Designing a nanobody against a GrpB family protein

How can a binder grip a surface where oily side chains lie among many negative charges? It has to cover the hydrophobic groups while leaving each carboxylate with water or a polar partner. That is the problem at this site on the target, a GrpB family protein from Streptomycetaceae. All structures and binding effects here are computed predictions, with no experiments behind them.

Target sequence: MADLDEPIHVVAPDPAWGDQGRTLVHDISAALRGLPVDVAHIGSTAVPGLEAKPVIDVQVGCPAGRIEVAVARIERLGFEWLGEAGVPGRQYLRRRSGLPANVHVVGRQGRLWADNLLFRDYLITHPDAVARYAAAKREAARRAPTLLAYSDLKAQIVAEIMGAARGAADGGRAS

Starting nanobody: DVQLQASGGGSVQAGGSLRLSCVASQNLFSISDMGWYRQVPGSQRERVALIFGSLKRYAGSVEGRFTISRDNAKNSIYLQMNNLKPEDSAVYYCRASRGGFYWGQGTQVTVSS

Backbone model:
Amino acid sequence: MADLDEPIHVVAPDPAWGDQGRTLVHDISAALRGLPVDVAHIGSTAVPGLEAKPVIDVQVGCPAGRIEVAVARIERLGFEWLGEAGVPGRQYLRRRSGLPANVHVVGRQGRLWADNLLFRDYLITHPDAVARYAAAKREAARRAPTLLAYSDLKAQIVAEIMGAARGAADGGRAS
Amino acid sequence: DVQLQASGGGSVQAGGSLRLSCVASQNLFSISDMGWYRQVPGSQRERVALIFGSLKRYAGSVEGRFTISRDNAKNSIYLQMNNLKPEDSAVYYCRASRGGFYWGQGTQVTVSS
Repeated sequence: MADLDEPIHVVAPDPAWGDQGRTLVHDISAALRGLPVDVAHIGSTAVPGLEAKPVIDVQVGCPAGRIEVAVARIERLGFEWLGEAGVPGRQYLRRRSGLPANVHVVGRQGRLWADNLLFRDYLITHPDAVARYAAAKREAARRAPTLLAYSDLKAQIVAEIMGAARGAADGGRAS
Repeated sequence: DVQLQASGGGSVQAGGSLRLSCVASQNLFSISDMGWYRQVPGSQRERVALIFGSLKRYAGSVEGRFTISRDNAKNSIYLQMNNLKPEDSAVYYCRASRGGFYWGQGTQVTVSS
């Protein structure tokens, strides 16, 4: 667990994150050509106007039988495979040379895939949730200089936002 | 639920070898990744080696000396530890992932100079 930890800092929103995310999605999609995968820019850098760690997160939705091959191809882009890194069912890769990035390889159309998109999409359409999340991130970063403690301090606001996002999706279907 | 049984620890002089074993209660194909971790009293548990299919990863301090492997027929993973050093002394744990994380009981490795 200690080898997963790293220093963090939260910075003002950078309009370049959108283009950086699209570029990384393109590069990963090219490396995975021929595999039946979905690739998406996720996390705070995918939400315009949200302050974040300046690290691009990309999610790959992959059939279970193809995950090992997908991980190996992503490693050839200079990413380091770190196992599930505390999230069962997600293979985690990290690159800190050049543009800092994380890649999350998860089950195609699975719960993790859907949840990360729902979280992103909810924040994109709910500026009040963005403001609450940004405030919580500033406080967490002030209290915790490293990734694991920072992530723990954010867990409650992340759960609250996910709950609101799921509620909005279910209410729309019920109406 | 995954039950893990780790074994093979013991005492050895520096430069020696040990082989750790970890037997899982379930078929390894139903388990995502597995690994070996170690802990010295007062410190955090440190990742030593991971295996997922043919993918393997080692801590830098053990690379070239330790080899992780699996035997699907025996539902087991192994850690071959060669050229052991006193700083490798620790309690070694195996871990499996299947909808959650499951830990074996530790096995003590002691390396004397």

Residues are numbered sequentially along each chain, not by an antibody scheme. Every swap is made in the nanobody's parent sequence, meaning the best design so far.

1. What do S54→D and R57→M do, given that serine hydrogen-bonds to target E68, while arginine pairs with target E80 and lies against W81 and L82? The variant is expected to be a weaker binder and is dropped. Its placement is too uncertain to show contacts, but adding an acid and removing a base plausibly suits this acidic surface poorly.

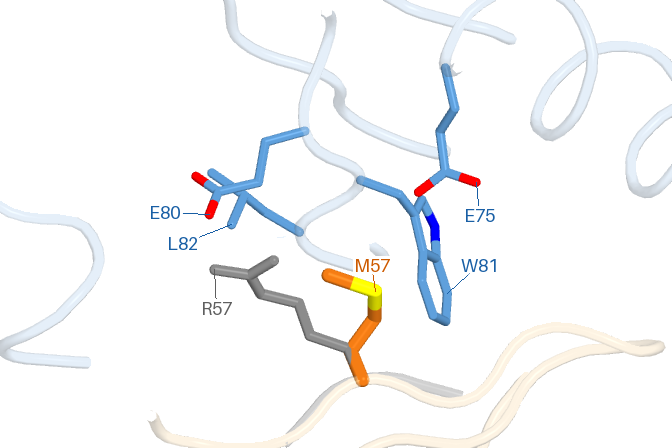
R57→M overlaid on the earlier pose near target E80 and W81, with the old side chain gray, the new orange and target residues blue. Dashes in these pictures mark polar contacts in a single prediction; only those that persist from model to model count as bonds in the text.

2. What about G53→K and L55→M, where glycine grazes target E68 and leucine rests on target E68, V71, A72 and W81? The modelled interface improves, and both swaps enter the parent sequence. Lysine also just grazes E68, while methionine keeps all of leucine's partners except A72. The nanobody shifts, pairing its R47 with target E80, so the gain may come from overall fit.

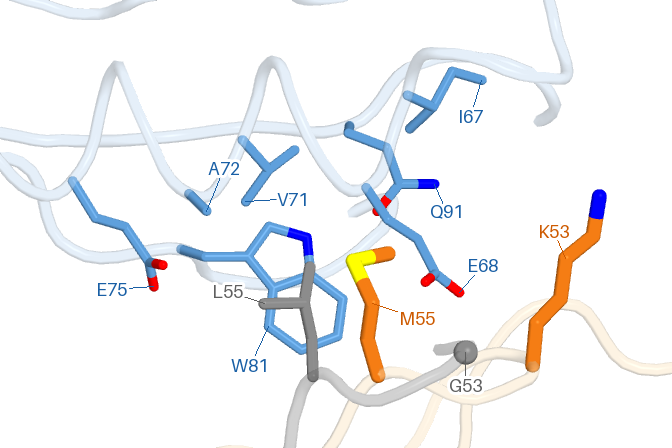
L55→M and G53→K beside target E68, V71 and W81.

3. Binder S32 hydrogen-bonds to target E84, and binder F101 covers target L4, A85 and G86; how do S32→A and F101→I fare? The modelled interface deteriorates, so neither stays. Alanine touches E84 without the bond, isoleucine scarcely reaches A85 and G86, and binder W103 leaves target A2. These small losses may add up.

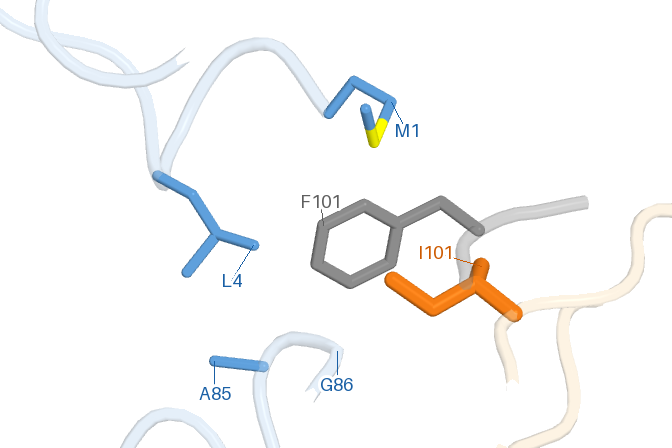
F101→I near target L4, A85 and G86.

4. What follows from D33→H and L50→P, when aspartate bonds to the backbone of target E84 and leucine sits on target W81 and L82? A much weaker binder is expected, and the pair is discarded. No reliable pose emerges. Proline may distort the strand leading into CDR2, although histidine could share the blame.

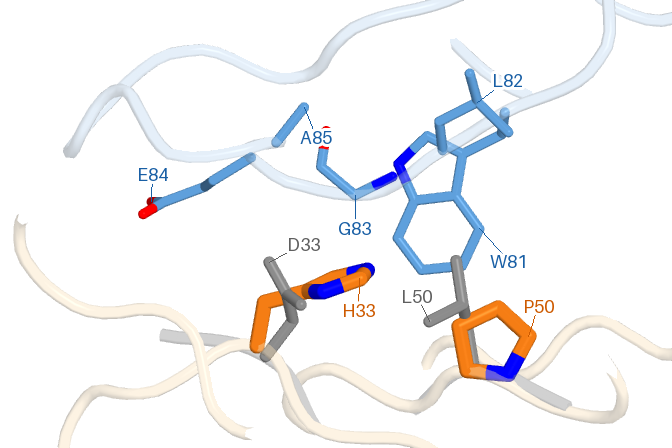
D33→H and L50→P overlaid on the earlier pose, with target W81, L82 and E84.

5. Neither binder K56 nor R98 touches the target consistently, so what comes of K56→I and R98→A? This variant is expected to be a stronger binder and becomes the parent sequence. The new residues make no lasting contact either, and binder W103 leaves target A2, so the contacts do not explain the gain.

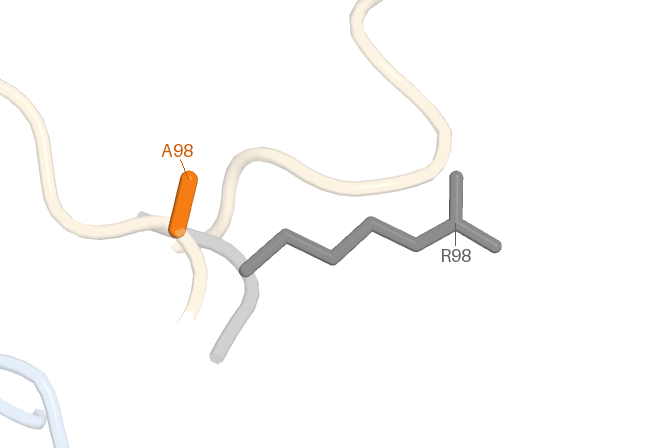
R98→A, with no target residue close enough to draw.

6. How do S32→Y and F52→Y perform, replacing a serine bonded to target E84 and a phenylalanine against target W81, E84 and Q91? The modelled interface deteriorates sharply, and both are rejected. Binder Y32 touches target E84 and P88 without serine's bond, while Y52 keeps the ring's partners and bonds to E84. Crowding that carboxylate with two large rings may cost more than the new bond returns.

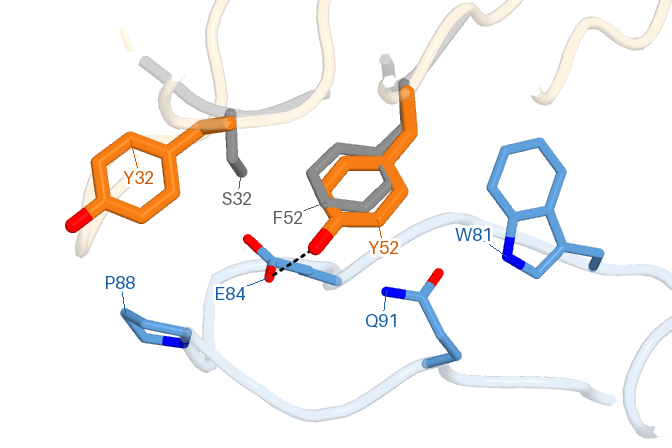
F52→Y and S32→Y among target W81, E84, P88 and Q91.

7. Binder D33 now touches target G83 and bonds to the backbone of E84 and A85, while binder F52 meets target W81, E84 and Q91; what happens with D33→R and F52→H? Predicted binding is far weaker, and the parent sequence stands. The variant cannot be placed with confidence. Arginine probably cannot reproduce aspartate's backbone bonds, and histidine offers a smaller, more polar ring.

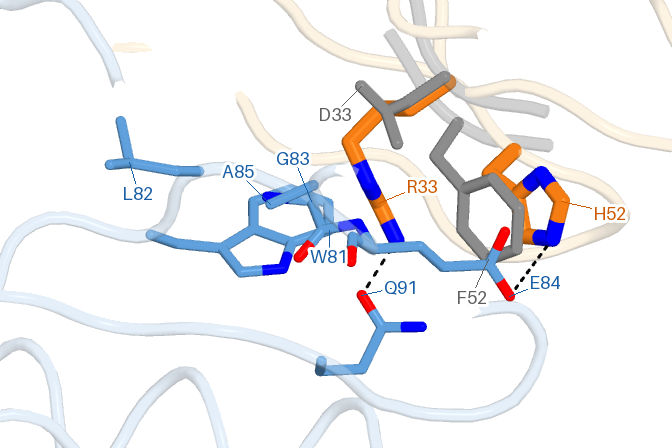
D33→R and F52→H near target W81, E84, A85 and Q91.

8. What if D33→N replaces that same backbone-binding aspartate, and F101→M replaces a ring resting on target A85? The result is expected to be a weaker binder and is set aside. The pose moves: asparagine touches target E84 and bonds to Q91, and methionine meets target P88. The aspartate's backbone bonds vanish, as does the salt bridge from binder R47 to target E80, suggesting that D33 helps position the nanobody.

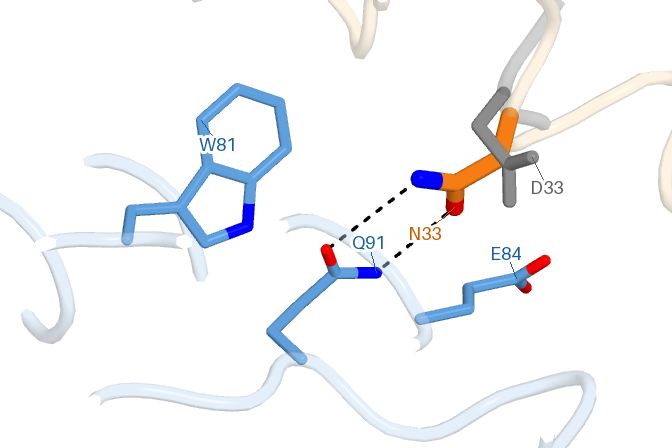
D33→N with target W81, E84 and Q91, the old binder overlaid on the new pose.

9. With one phenylalanine against target W81, E84 and Q91 and another on target A85, what do F52→W and F101→L bring? The modelled interface improves, and both are carried forward. Tryptophan spans target I67, W81 and Q91, leucine reaches target L4, and binder R45 gains contact with target D3. Better hydrophobic packing is a likely reason, though neither swap is tested alone.

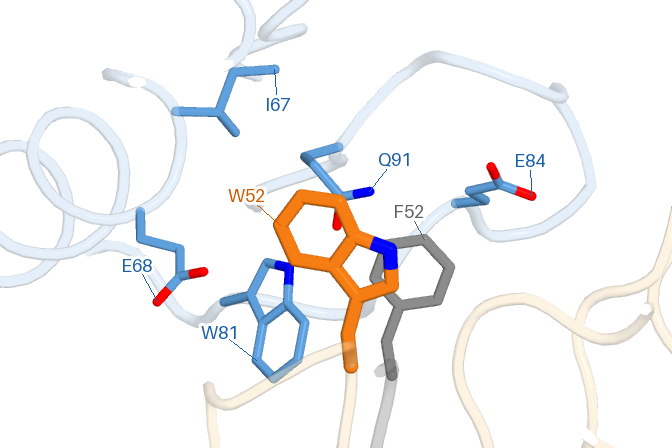
F52→W among target I67, W81 and Q91.

10. What is the effect of S30→V and I31→F, at CDR1 positions with no regular target partner? Predicted binding is about the same, so the parent sequence is retained. Neither new side chain settles against the target, and binder S32 loses its packing on target E84. The added hydrophobic surface apparently has nothing to cover.

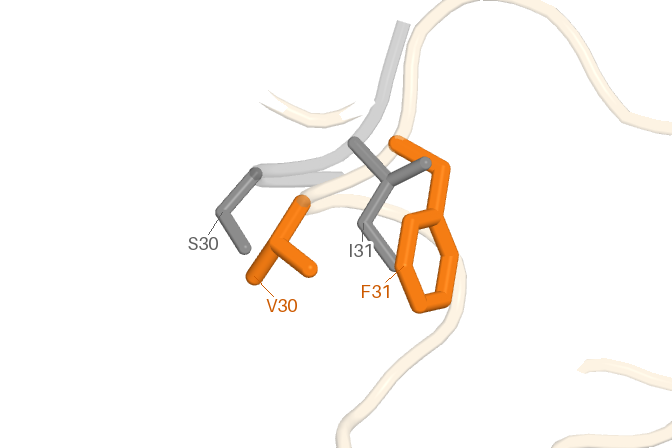
S30→V and I31→F, with no target residue near enough to show.

11. Binder G100 skims target G86 and binder L101 touches target L4; where do G100→R and L101→I lead? The modelled interface holds level, and the swaps are not kept. Arginine still only skims G86, apparently finding no acid to pair with, while isoleucine preserves the L4 contact and adds target A85.

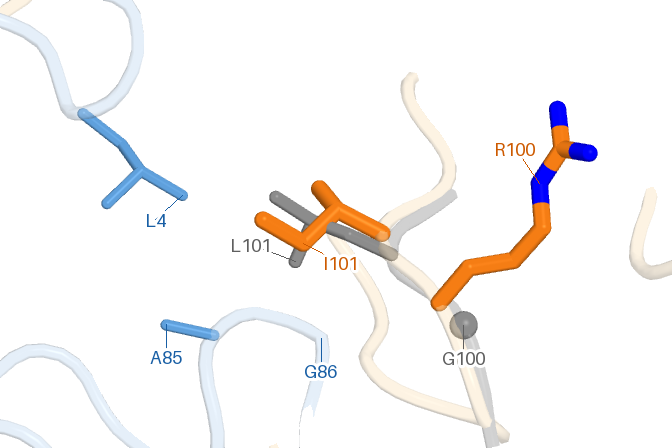
L101→I and G100→R near target L4, A85 and G86.

12. How does the design respond to S32→G and S54→N, whose serines hydrogen-bond to target E84 and E68 respectively? Little change in binding is expected, and the parent sequence stays. Both bonds disappear, while binder S97 and L101 gain contacts with target G86. Those may compensate, or the serine bonds may be worth little in competition with water.

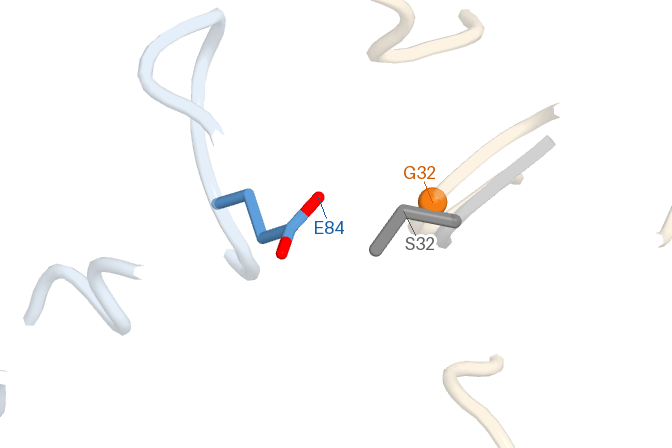
S32→G beside target E84.

13. What of L50→Q and R57→S, where leucine covers target W81 and L82, and arginine lies on W81 and now pairs with target E75? The variant is predicted to bind about as well and is not adopted. Both new residues touch W81, and serine hydrogen-bonds to E75. Binder R47 picks up a salt bridge to E75, perhaps standing in for the lost one.

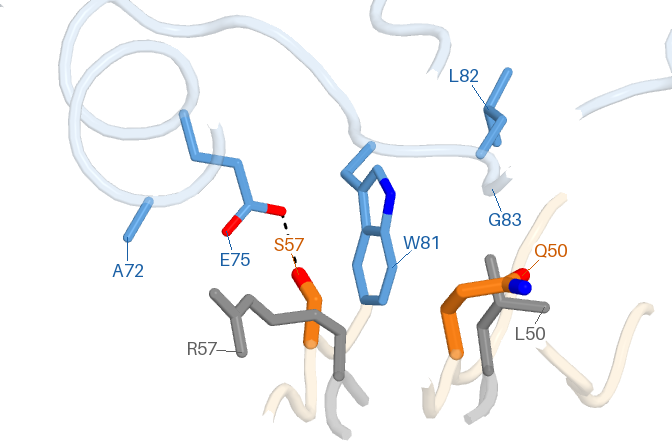
R57→S and L50→Q with target E75, W81 and L82.

14. How do L50→R and G99→P compare, replacing that leucine on target W81 and L82 and a glycine that brushes target G86, V87 and P88? The modelled interface deteriorates greatly, and both are dropped. Arginine keeps leucine's partners and adds a bond to the L82 backbone, while proline makes no stable contact and some packing elsewhere is lost. A partly buried charge or a stiffened CDR3 could be responsible.

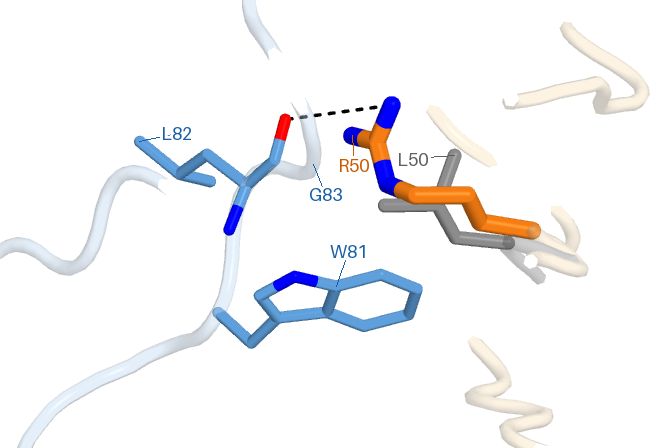
L50→R against target W81, L82 and G83.

15. Binder K53 lightly touches target E68, and binder M55 rests on target E68, V71 and W81; what do K53→G and M55→R change? Expected binding is essentially unchanged, as is the parent sequence. Glycine has no steady partner, while arginine keeps V71 and W81, bonds to the E68 backbone and pairs with target E75. Contacts lost by binder S32 and D33 may offset these additions.

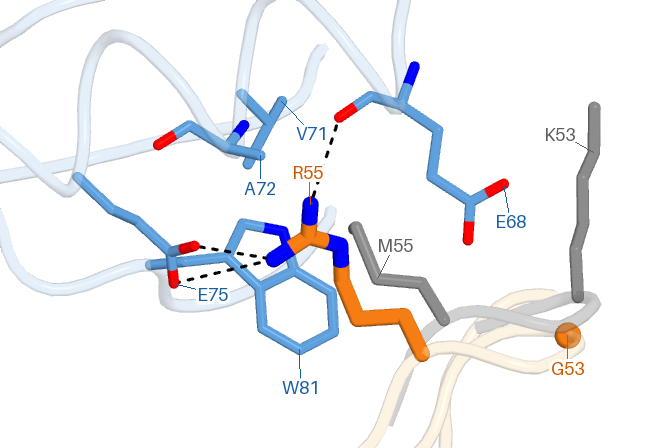
M55→R and K53→G near target E68, V71, E75 and W81.

16. What results from L50→V and G100→L, given leucine's contacts with target W81 and L82 and glycine's faint one with target G86? The variant is expected to be a far weaker binder and is discarded. Valine reaches only W81, and the new leucine finds no lasting partner. Glutamine at binder position 50 also lost L82 without a net penalty, so valine's short, branched shape or the loss of a flexible glycine is a likelier cause.

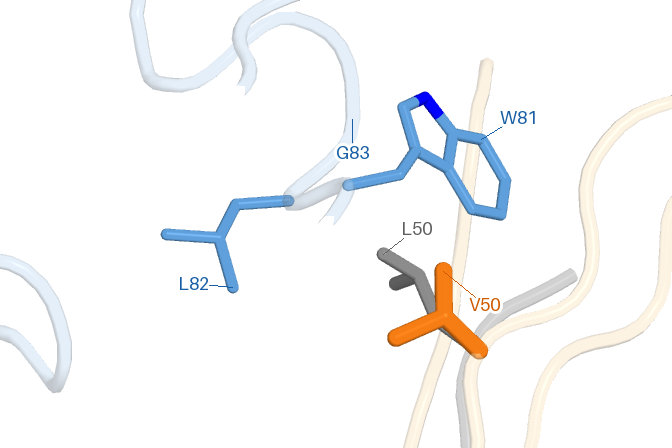
L50→V beside target W81, L82 and G83.

17. What happens when S32→Y and S54→A replace the serines bonded to target E84 and E68? The modelled interface deteriorates, and the parent sequence remains. Each new residue only grazes its partner. Since losing both bonds was tolerated in variant 12, tyrosine's bulk is the more plausible cause.

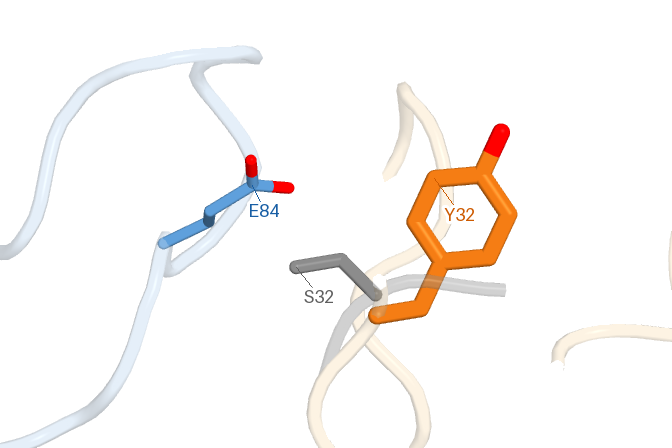
S32→Y near target E84.

The best design is variant 9, which carries G53→K, L55→M, K56→I, R98→A, F52→W and F101→L. Its interface is modelled with confidence, and it is expected to be a much stronger binder than the starting nanobody.

Final sequence: DVQLQASGGGSVQAGGSLRLSCVASQNLFSISDMGWYRQVPGSQRERVALIWKSMIRYAGSVEGRFTISRDNAKNSIYLQMNNLKPEDSAVYYCRASAGGLYWGQGTQVTVSS

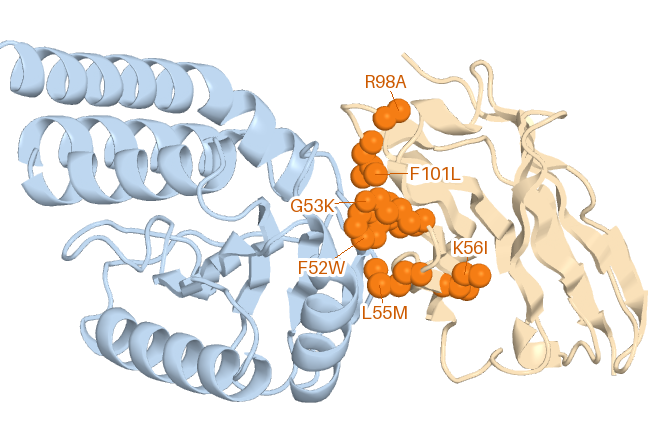
The final complex, with the target pale blue, the binder pale orange and side chains that differ from the start as orange spheres.

What does this target want from a binder? Because the swaps come in pairs, lessons about single positions are inferences. The predictions favor covering target W81 and the neighbouring helix with CDR2: a large aromatic at binder position 52, a long side chain such as methionine or arginine at 55, and leucine at 50, where glutamine is tolerated. Leucine or isoleucine at binder position 101 reaches target L4. Around this core, they favor binder D33 against the backbone of target E84, with binder R47 and the more replaceable R57 meeting target E80 and E75.

The predictions disfavor variants with tyrosine at binder position 32, a replacement for D33, or proline, valine or arginine at 50. Even on so acidic a surface, an extra positive charge or hydrogen bond does not ensure stronger predicted binding; the side chain also has to fit.